The target is a bacterial protein containing a polymerase beta nucleotidyltransferase domain. Its binding site is mostly helical, with aromatic and aliphatic side chains in the middle, a strand at one end and a loop at the other.

Target sequence: MIDIINRTLADFPEVRFCTLFGSAAQGRLTAHSDIDIAVAAQRKLTPEYKVRLSHTLSSALKREVDLVDLQEVSGLILEQALCKAVIVKNDDHELYARLLKRLWYNQSDMMPYVKQILEQRSSNWLQ

Starting minibinder, 75 residues: SPLPGETPEQRERREALLERARLLFEEALEKTERLQESILKASGGKFTQADHEKFISKSQQWFSEARRVRREALQ

Predicted structure:
């Protein structure tokens, strides 16, 4: 499964980070379960890019794919897709760190301070 | 700002706990950054699944403490 996803991602070079989460990551995948895949690029993916990626992954895996853009999600979905997940691709450790920082700020109810903290650092991916 | 019916002593305690929670959050961020750097140095720039699981486990412990203290302040 992981090898198939990585071969598919070779045609989608903007995707620098990818996880497998949900039932597939927990070893509970059934014959008809959707495969939960999370991806991240430097910026949010366009809807057209997501449709093409989801379709290509679904075709390669011969299963329905629920595709999540990690730049678009927060809360429980972000936690599941980052923390309770299997790393498929991690080609950008700074992107990985920024996604995790956003998760921790969100979970700690510290979002009011996030803009100030990030303005004092070189990271600028949070608004 | 003071809460309705809050005594000066209750306000002082609440504000001290909120400040402690903020400091714990900042410390957790710093520790998380240092842990990631340490893992990358030890692994020659490769971050394995085992490294990811260790990183998440430690980070969750540190941030959970900050959340617990903040929750106490807001009781």
């Amino acid at each position: 499964m992981i090898d198939i996803i990585n071969r598919t991602l070779a045609d989608f070079p903007e995707v620098r980070f990818c996880t497998l989460f949900g039932s597939a990551a927990q070893g509970r995948l059934t014959a008809h379960s959707d495969i939960d895949i999370a991806v991240a690029a430097q910026r949010k993916l366009t809807p057209e890019y997501k449709v093409r990626l989801s379709h290509t992954l679904s075709s390669a895996l011969k299963r329905e794919v629920d595709l999540v853009d990690l730049q678009e999600v927060s809360g429980l979905i972000l936690e599941q897709a980052l923390c309770k997940a299997v790393i498929v691709k991690n080609d950008d450790h700074e992107l990985y760190a920024r996604l995790l920082k956003r998760l921790w700020y969100n979970q700690s109810d510290m979002m009011p301070y996030v803009k100030q903290i990030l303005e004092q650092r070189s990271s600028n991916w949070l608004q | 700002s003071p809460l309705p019916g809050e005594t000066p002593e209750q306000r002082e305690r609440r504000e001290a706990l909120l400040e402690r929670a903020r400091l714990l959050f900042e410390e957790a961020l710093e520790k998380t950054e240092r842990l990631q750097e340490s893992i990358l140095k030890a692994s020659g720039g490769k971050f394995t699944q085992a490294d990811h699981e260790k990183f998440i486990s430690k980070s969750q412990q540190w941030f959970s403490e900050a959340r617990r203290v903040r929750r106490e302040a807001l009781q």

The binder lays two helices across the site. Helix 1 runs from the target's Tyr105 toward His93, and helix 2 returns from the strand at Ile87, past Tyr96 and Trp104, to Asp109. Below, residues numbered up to 75 are the binder's, and higher numbers are the target's. All structures are predictions, and every change in binding is a computational model's judgment of them, not a measurement. Each design is compared with the parent sequence, the best one so far.

## Design 1: L40Y+R67W

L40Y+R67W is predicted to leave the stability of the complex about unchanged, and is not kept. On helix 1, Tyr40 rests against the target's His93 as leucine did. On helix 2, Trp67 keeps arginine's contact with Gln107 and trades Ser108 for Met110. Both positions seem to have room for a ring without profiting from it.

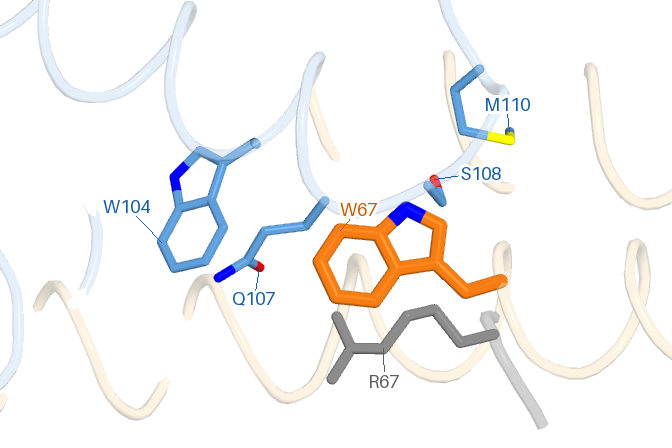
R67W beside target Trp104, Gln107, Ser108 and Met110, with the old side chain gray, the new one orange and the target's residues blue. Here and below, any dashes link polar atoms that lie close in one sampled model; some don't hold up in repeat predictions, and the text doesn't count them.

## Design 2: Q49M

Q49M is predicted to destabilize the complex, so the parent sequence stays. Gln49, on helix 2, hydrogen-bonds to the backbone of target Ala85 and Ile87 and lies against Val86. Methionine has similar reach but lacks the amide that makes those bonds. That is the likely cost, although the variant cannot be placed reliably on the target.

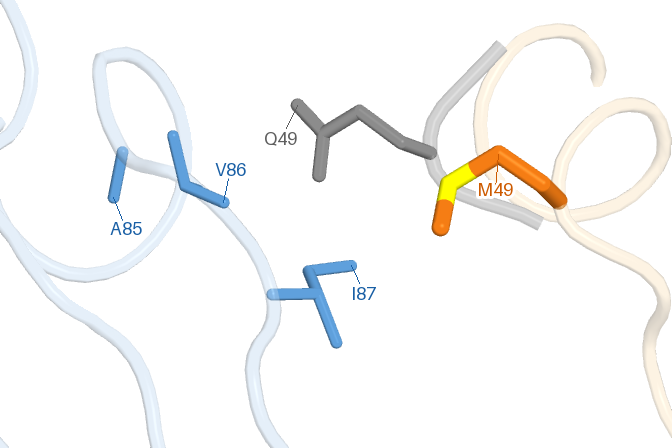
Q49M beside target Ala85, Val86 and Ile87.

## Design 3: Q36M+R70K

With Q36M+R70K, predicted stability hardly moves, and neither mutation is retained. Met36, on helix 1, gives up glutamine's hydrogen bond to the target's His93 backbone and touches Ala97 instead. Lys70, on helix 2, preserves arginine's salt bridge to Asp109, adding a hydrogen bond to that residue's backbone and contact with Met110. Either positive side chain appears to suit this acidic spot.

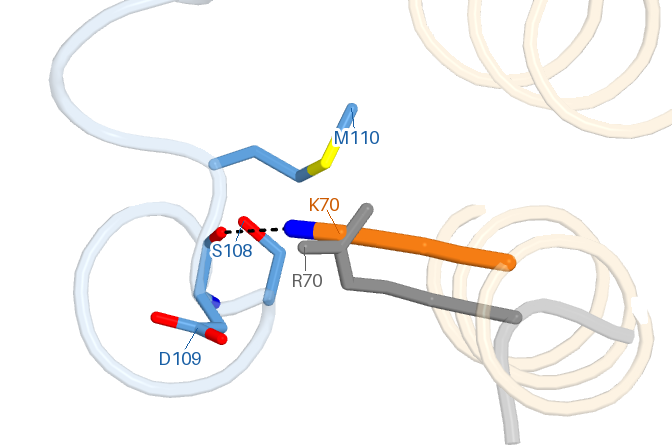
R70K near target Ser108, Asp109 and Met110.

## Design 4: F25L+E33D

The helix 1 pair F25L+E33D is predicted to be roughly neutral and is set aside. Leu25 keeps phenylalanine's contacts with target Tyr105 and Met110, exchanging Ser108 for Ile117. Asp33, though shorter than glutamate, still pairs with Lys101 and Arg121. Each mutation preserves its position's chemistry, which probably explains the tolerance.

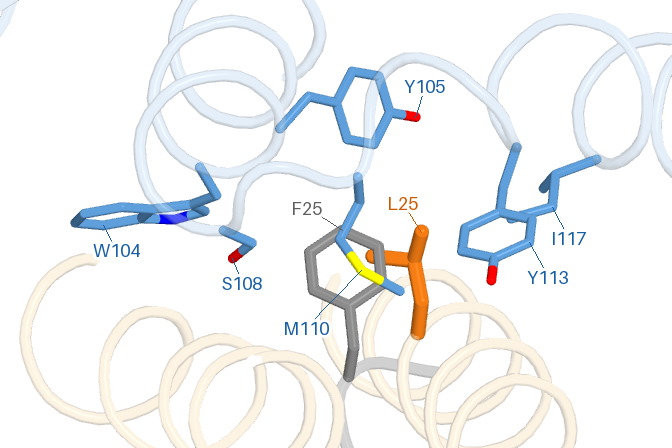
F25L among target Trp104, Tyr105, Ser108, Met110, Tyr113 and Ile117.

## Design 5: F47S+Q49F

F47S+Q49F is predicted to destabilize the complex and is dropped. In the parent sequence, Phe47 reaches from the loop between the helices to target Tyr96. Serine offers little nonpolar surface in its place, and Phe49 cannot reproduce glutamine's hydrogen bonds. Either loss could matter, and there is no trustworthy pose to show the new contacts.

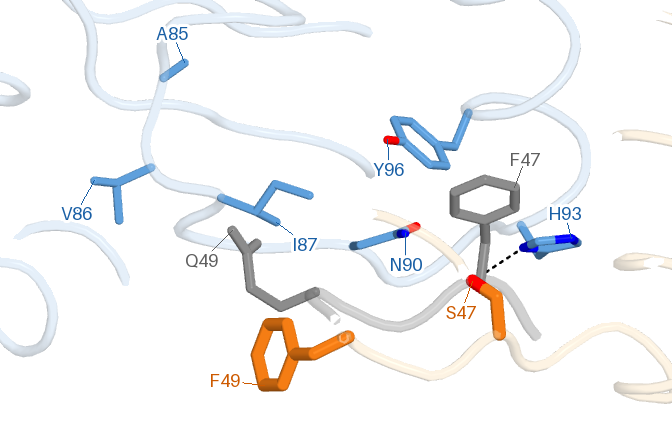
F47S+Q49F with target Ala85, Val86, Ile87, Asn90, His93 and Tyr96.

## Design 6: F25D

The single mutation F25D is predicted to destabilize the complex and is discarded. Its binding geometry is uncertain, but aspartate would put a charge where phenylalanine covered target Tyr105 and Met110. Stripping water from a carboxylate is costly. Since leucine is tolerated in design 4, position 25 seems to need hydrophobicity more than a ring.

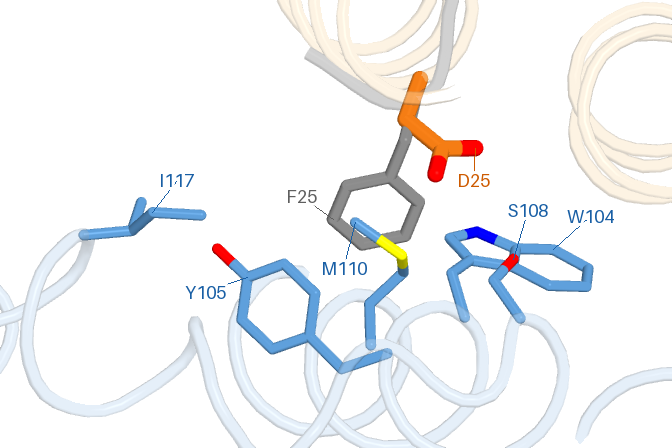
F25D laid onto the parent's pose, near target Trp104, Tyr105, Ser108, Met110 and Ile117.

## Design 7: F47D+R70L

Together, F47D+R70L are predicted to destabilize the complex, leaving the parent sequence in place. No dependable pose emerges, so any explanation rests on the old contacts. Asp47 removes the ring that met target Tyr96, while Leu70 removes the charge that paired with Asp109. Their separate costs are unknown.

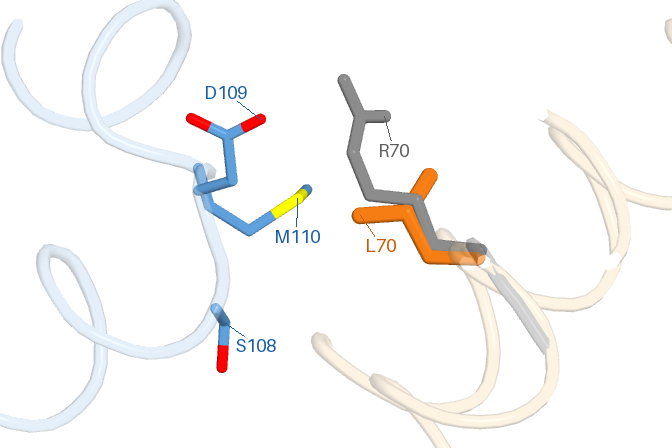
R70L laid onto the parent's pose, beside target Ser108, Asp109 and Met110.

## Design 8: L23I+F55L

L23I+F55L is predicted to stabilize the complex greatly, and this design becomes the parent sequence. Position 23, on helix 1, has no consistent target contact before or after. Leu55, on helix 2, meets Tyr96 and Leu100 just as phenylalanine did. Elsewhere, Leu29 gains contact with Lys101 and Gln36 with Tyr96, while Glu33 loses both its packing and its salt bridge with Lys101.

The smaller leucine may let the helices settle more comfortably on the target. However, the contacts do not explain so large a gain, and neither mutation is tested alone.

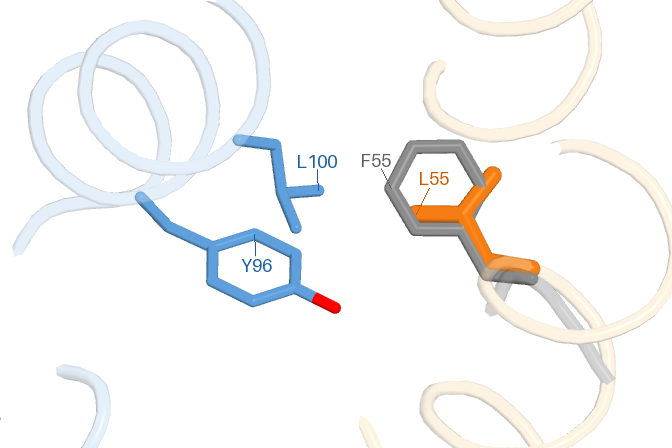
F55L against target Tyr96 and Leu100.

## Design 9: Q49W+I56L

A strong destabilization is predicted for Q49W+I56L, which is not carried forward. Tryptophan replaces the amide that gripped the target's strand with a bulky ring. Leucine moves the branch point of helix 2 residue 56, which fitted against Cys83 and Trp104. The new pose is unreliable. The result agrees with the other Gln49 replacements, though I56L may add to the penalty.

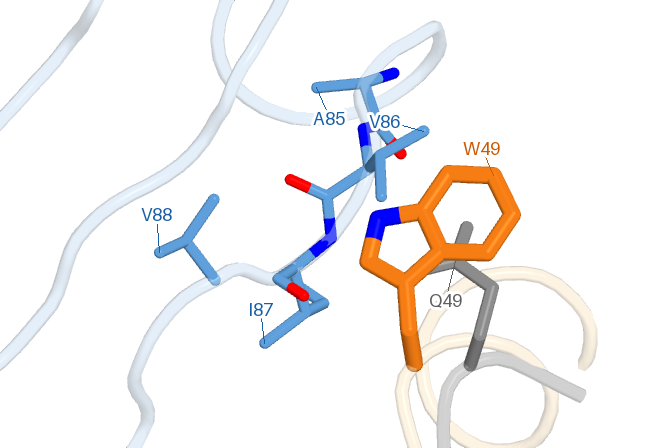
Q49W laid onto the parent's pose, beside target Ala85, Val86, Ile87 and Val88.

## Design 10: T32S

T32S is predicted to stabilize the complex, and it joins L23I+F55L in the parent sequence. This helix 1 position only grazes target Trp104 with either side chain, so the contact changes lie elsewhere. Glu33 regains its salt bridge to Lys101, and Arg70 its bridge to Asp109. Gln36 picks up Ala97 but loses its hydrogen bond to the His93 backbone. Removing one methyl group may allow a small adjustment across the interface.

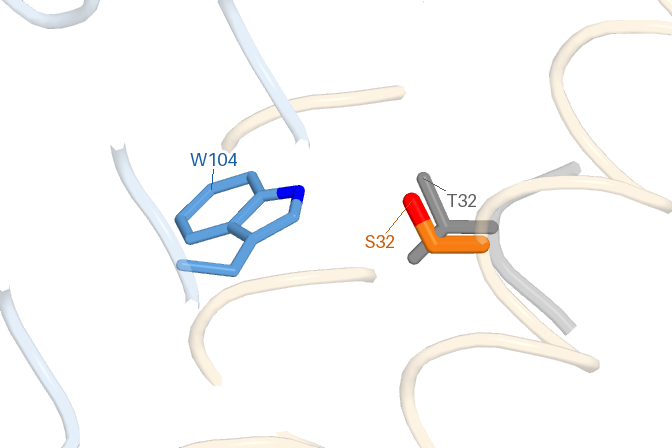
T32S near target Trp104.

## Design 11: E33L+Q36L

E33L+Q36L is predicted to destabilize the complex and is rejected. Leu33 touches target Lys101 and Trp104 but cannot form glutamate's salt bridge. Leu36 keeps Ala97 and leaves Tyr96 for Leu100 and Trp104. The binder shifts: Ser32, Leu55 and Ser59 gain interactions with Trp104, while Ile56 loses that ring and Phe25 loses both it and Tyr105. New hydrophobic contacts apparently displace more useful ones.

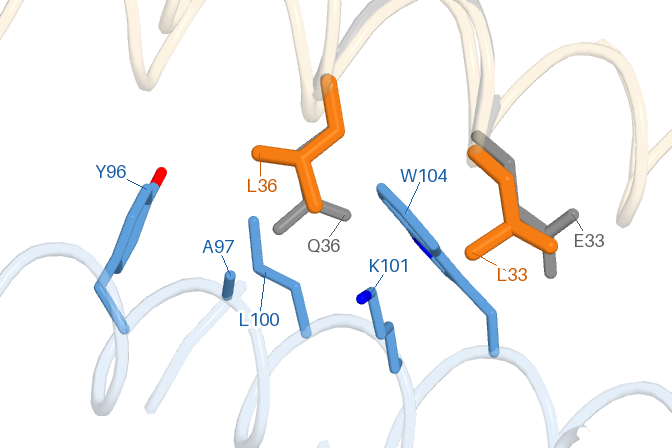
E33L+Q36L with the old binder laid onto the new pose, near target Tyr96, Ala97, Leu100, Lys101 and Trp104.

## Design 12: Q36L+S64A

For Q36L+S64A, the prediction is a destabilized complex, so the parent sequence stands. Position 64, on helix 2, makes no lasting target contact in either form. Leu36 adds Leu100 and Trp104 to glutamine's contacts with Tyr96 and Ala97. The binder shifts again, with the same losses at Phe25 and Ile56 as in design 11. That repetition points to the shared Q36L without isolating it.

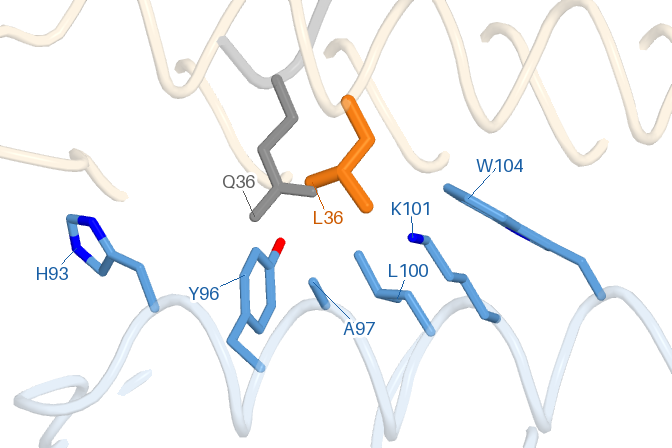
Q36L among target His93, Tyr96, Ala97, Leu100, Lys101 and Trp104.

## Design 13: F63D+R70Y

F63D+R70Y is predicted to destabilize the complex severely and is dropped. Phe63, on helix 2, lies against target Trp104, whereas Asp63 merely brushes Gln107. Tyr70 contacts Asp109, Met110 and Tyr113 but forfeits arginine's salt bridge and backbone hydrogen bond to Asp109. Helix 1 gains contacts with Val114 and Ile117, which seem poor compensation for an aromatic contact and a charge pair.

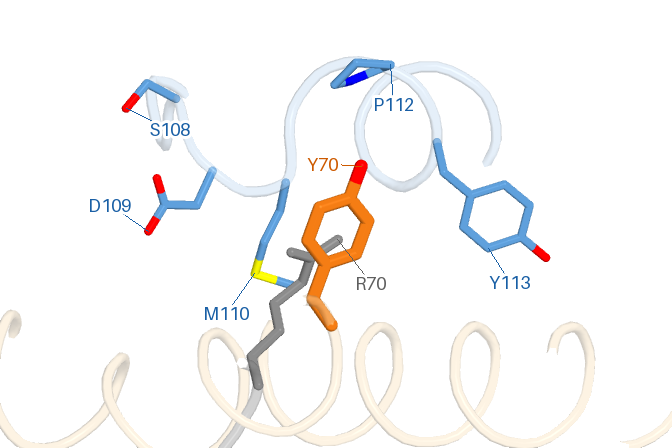
R70Y beside target Ser108, Asp109, Met110, Pro112 and Tyr113.

## Design 14: F25Q+F63M

The combination F25Q+F63M is predicted to destabilize the complex strongly and is not kept. Phe25 spans target Trp104, Tyr105, Ser108 and Met110, but polar Gln25 retains only Ser108. Met63 still reaches Trp104, though without a flat ring to present. Arg67 also loses Ser108, and Arg70 its salt bridge. Thinner hydrophobic packing is a plausible cause, and both mutations may contribute.

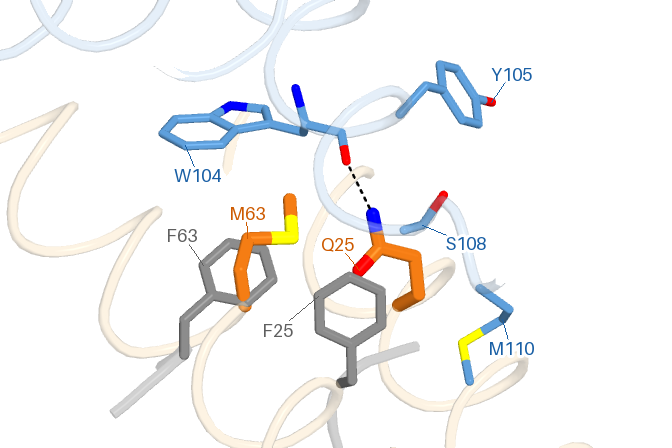
F25Q+F63M around target Trp104, Tyr105, Ser108 and Met110.

## Design 15: L55V

L55V is predicted neither to stabilize nor to destabilize the complex appreciably, so Leu55 stays. The shorter valine only skims target Tyr96 and Leu100. Gln36 turns from Tyr96 and Ala97 to hydrogen-bond with His93, which Phe47 now also touches, and Glu33 loses its bridge to Lys101. These changes may offset each other, and tight packing at position 55 seems dispensable.

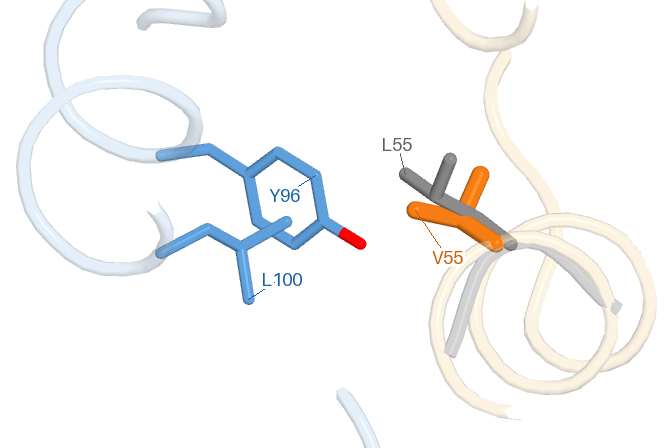
L55V beside target Tyr96 and Leu100.

## Design 16: L74F

L74F leaves predicted stability essentially the same and is not adopted. Near the end of helix 2, neither leucine nor phenylalanine consistently reaches the target, so the ring presumably has nothing to add.

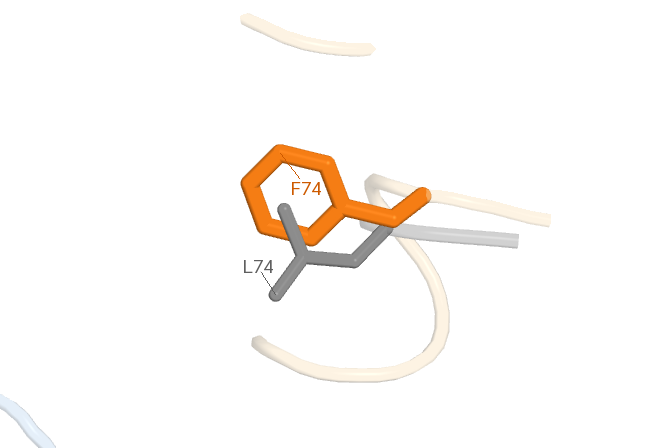
L74F, with no target residue close enough to be drawn.

## Design 17: Q36T+Q60I

Q36T+Q60I is predicted to destabilize the complex and is set aside. Thr36 keeps target Ala97 but loses Tyr96, while Ile60, on helix 2, touches Trp104 as glutamine did. Farther away, Phe25 leaves Trp104, Tyr105 and Ser108 for Tyr113, Val114 and Ile117. As in designs 11 and 12, drawing Phe25 off the aromatic pair may be the cost.

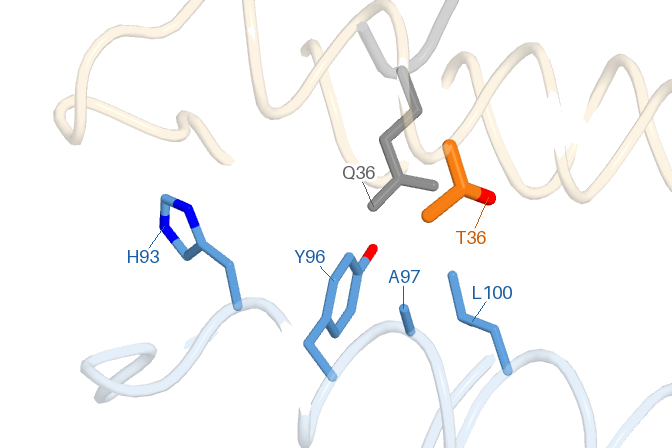
Q36T near target His93, Tyr96, Ala97 and Leu100.

## Design 18: Q60Y+R70N

With Q60Y+R70N, the complex is predicted to be destabilized, and the parent sequence is retained. Tyr60 keeps target Trp104, adds Cys83 and hydrogen-bonds to Glu79. Short, neutral Asn70 loses arginine's hold on Asp109 and makes only glancing contacts with Met110, Tyr113 and Val114. The binder shifts, separating Phe25 from Met110 and Arg67 from Ser108. These losses probably outweigh whatever tyrosine adds.

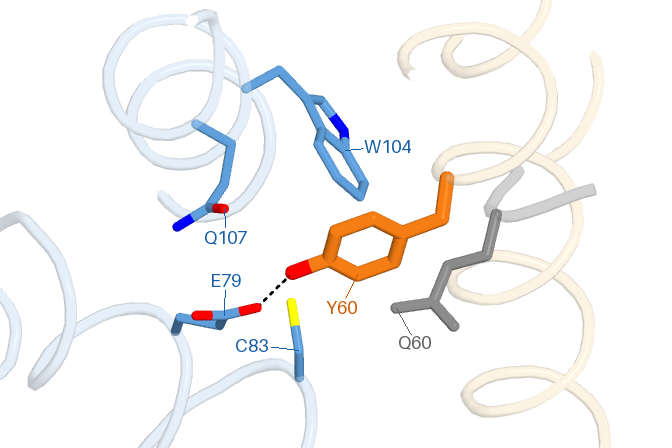
Q60Y among target Glu79, Cys83, Trp104 and Gln107.

## The best design and what the target wants

The best design is design 10, which carries L23I+T32S+F55L and is predicted to form a far more stable complex than the starting binder.

Final sequence: SPLPGETPEQRERREALLERARILFEEALEKSERLQESILKASGGKFTQADHEKLISKSQQWFSEARRVRREALQ

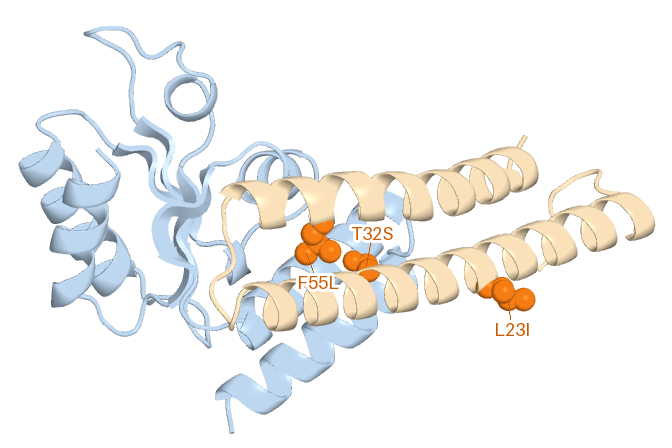
The final complex, with the target pale blue, the binder pale orange and the side chains changed by L23I+T32S+F55L as orange spheres.

The predictions favor a hydrophobic center held between polar anchors. In the center, binder Phe25, Leu29, Ile56 and Phe63 gather around target Trp104, with the first two also covering Tyr105, while Phe47 and Leu55 meet Tyr96. At one end, Gln49 hydrogen-bonds to the backbone of Ala85 and Ile87, beside His52, which is never mutated and bonds to Tyr96 and the Leu82 backbone. At the other, a positive residue at 70 pairs with Asp109. An acidic residue at 33 complements Lys101, although that bridge can lapse without a net penalty.

Smaller side chains can be favored too: serine over threonine at 32, and leucine over phenylalanine at 55 when accompanied by Ile23, with valine about as good. The predictions argue against replacing Gln49 or putting aspartate at 25. Less directly, through paired mutations, they disfavor glutamine at 25, polar residues at 47, loss of the ring at 63, neutral residues at 70, and leucine or threonine at 36. Extra contacts at a mutated position are best weighed against what the rest of the interface gives up, especially around Trp104 and Tyr105.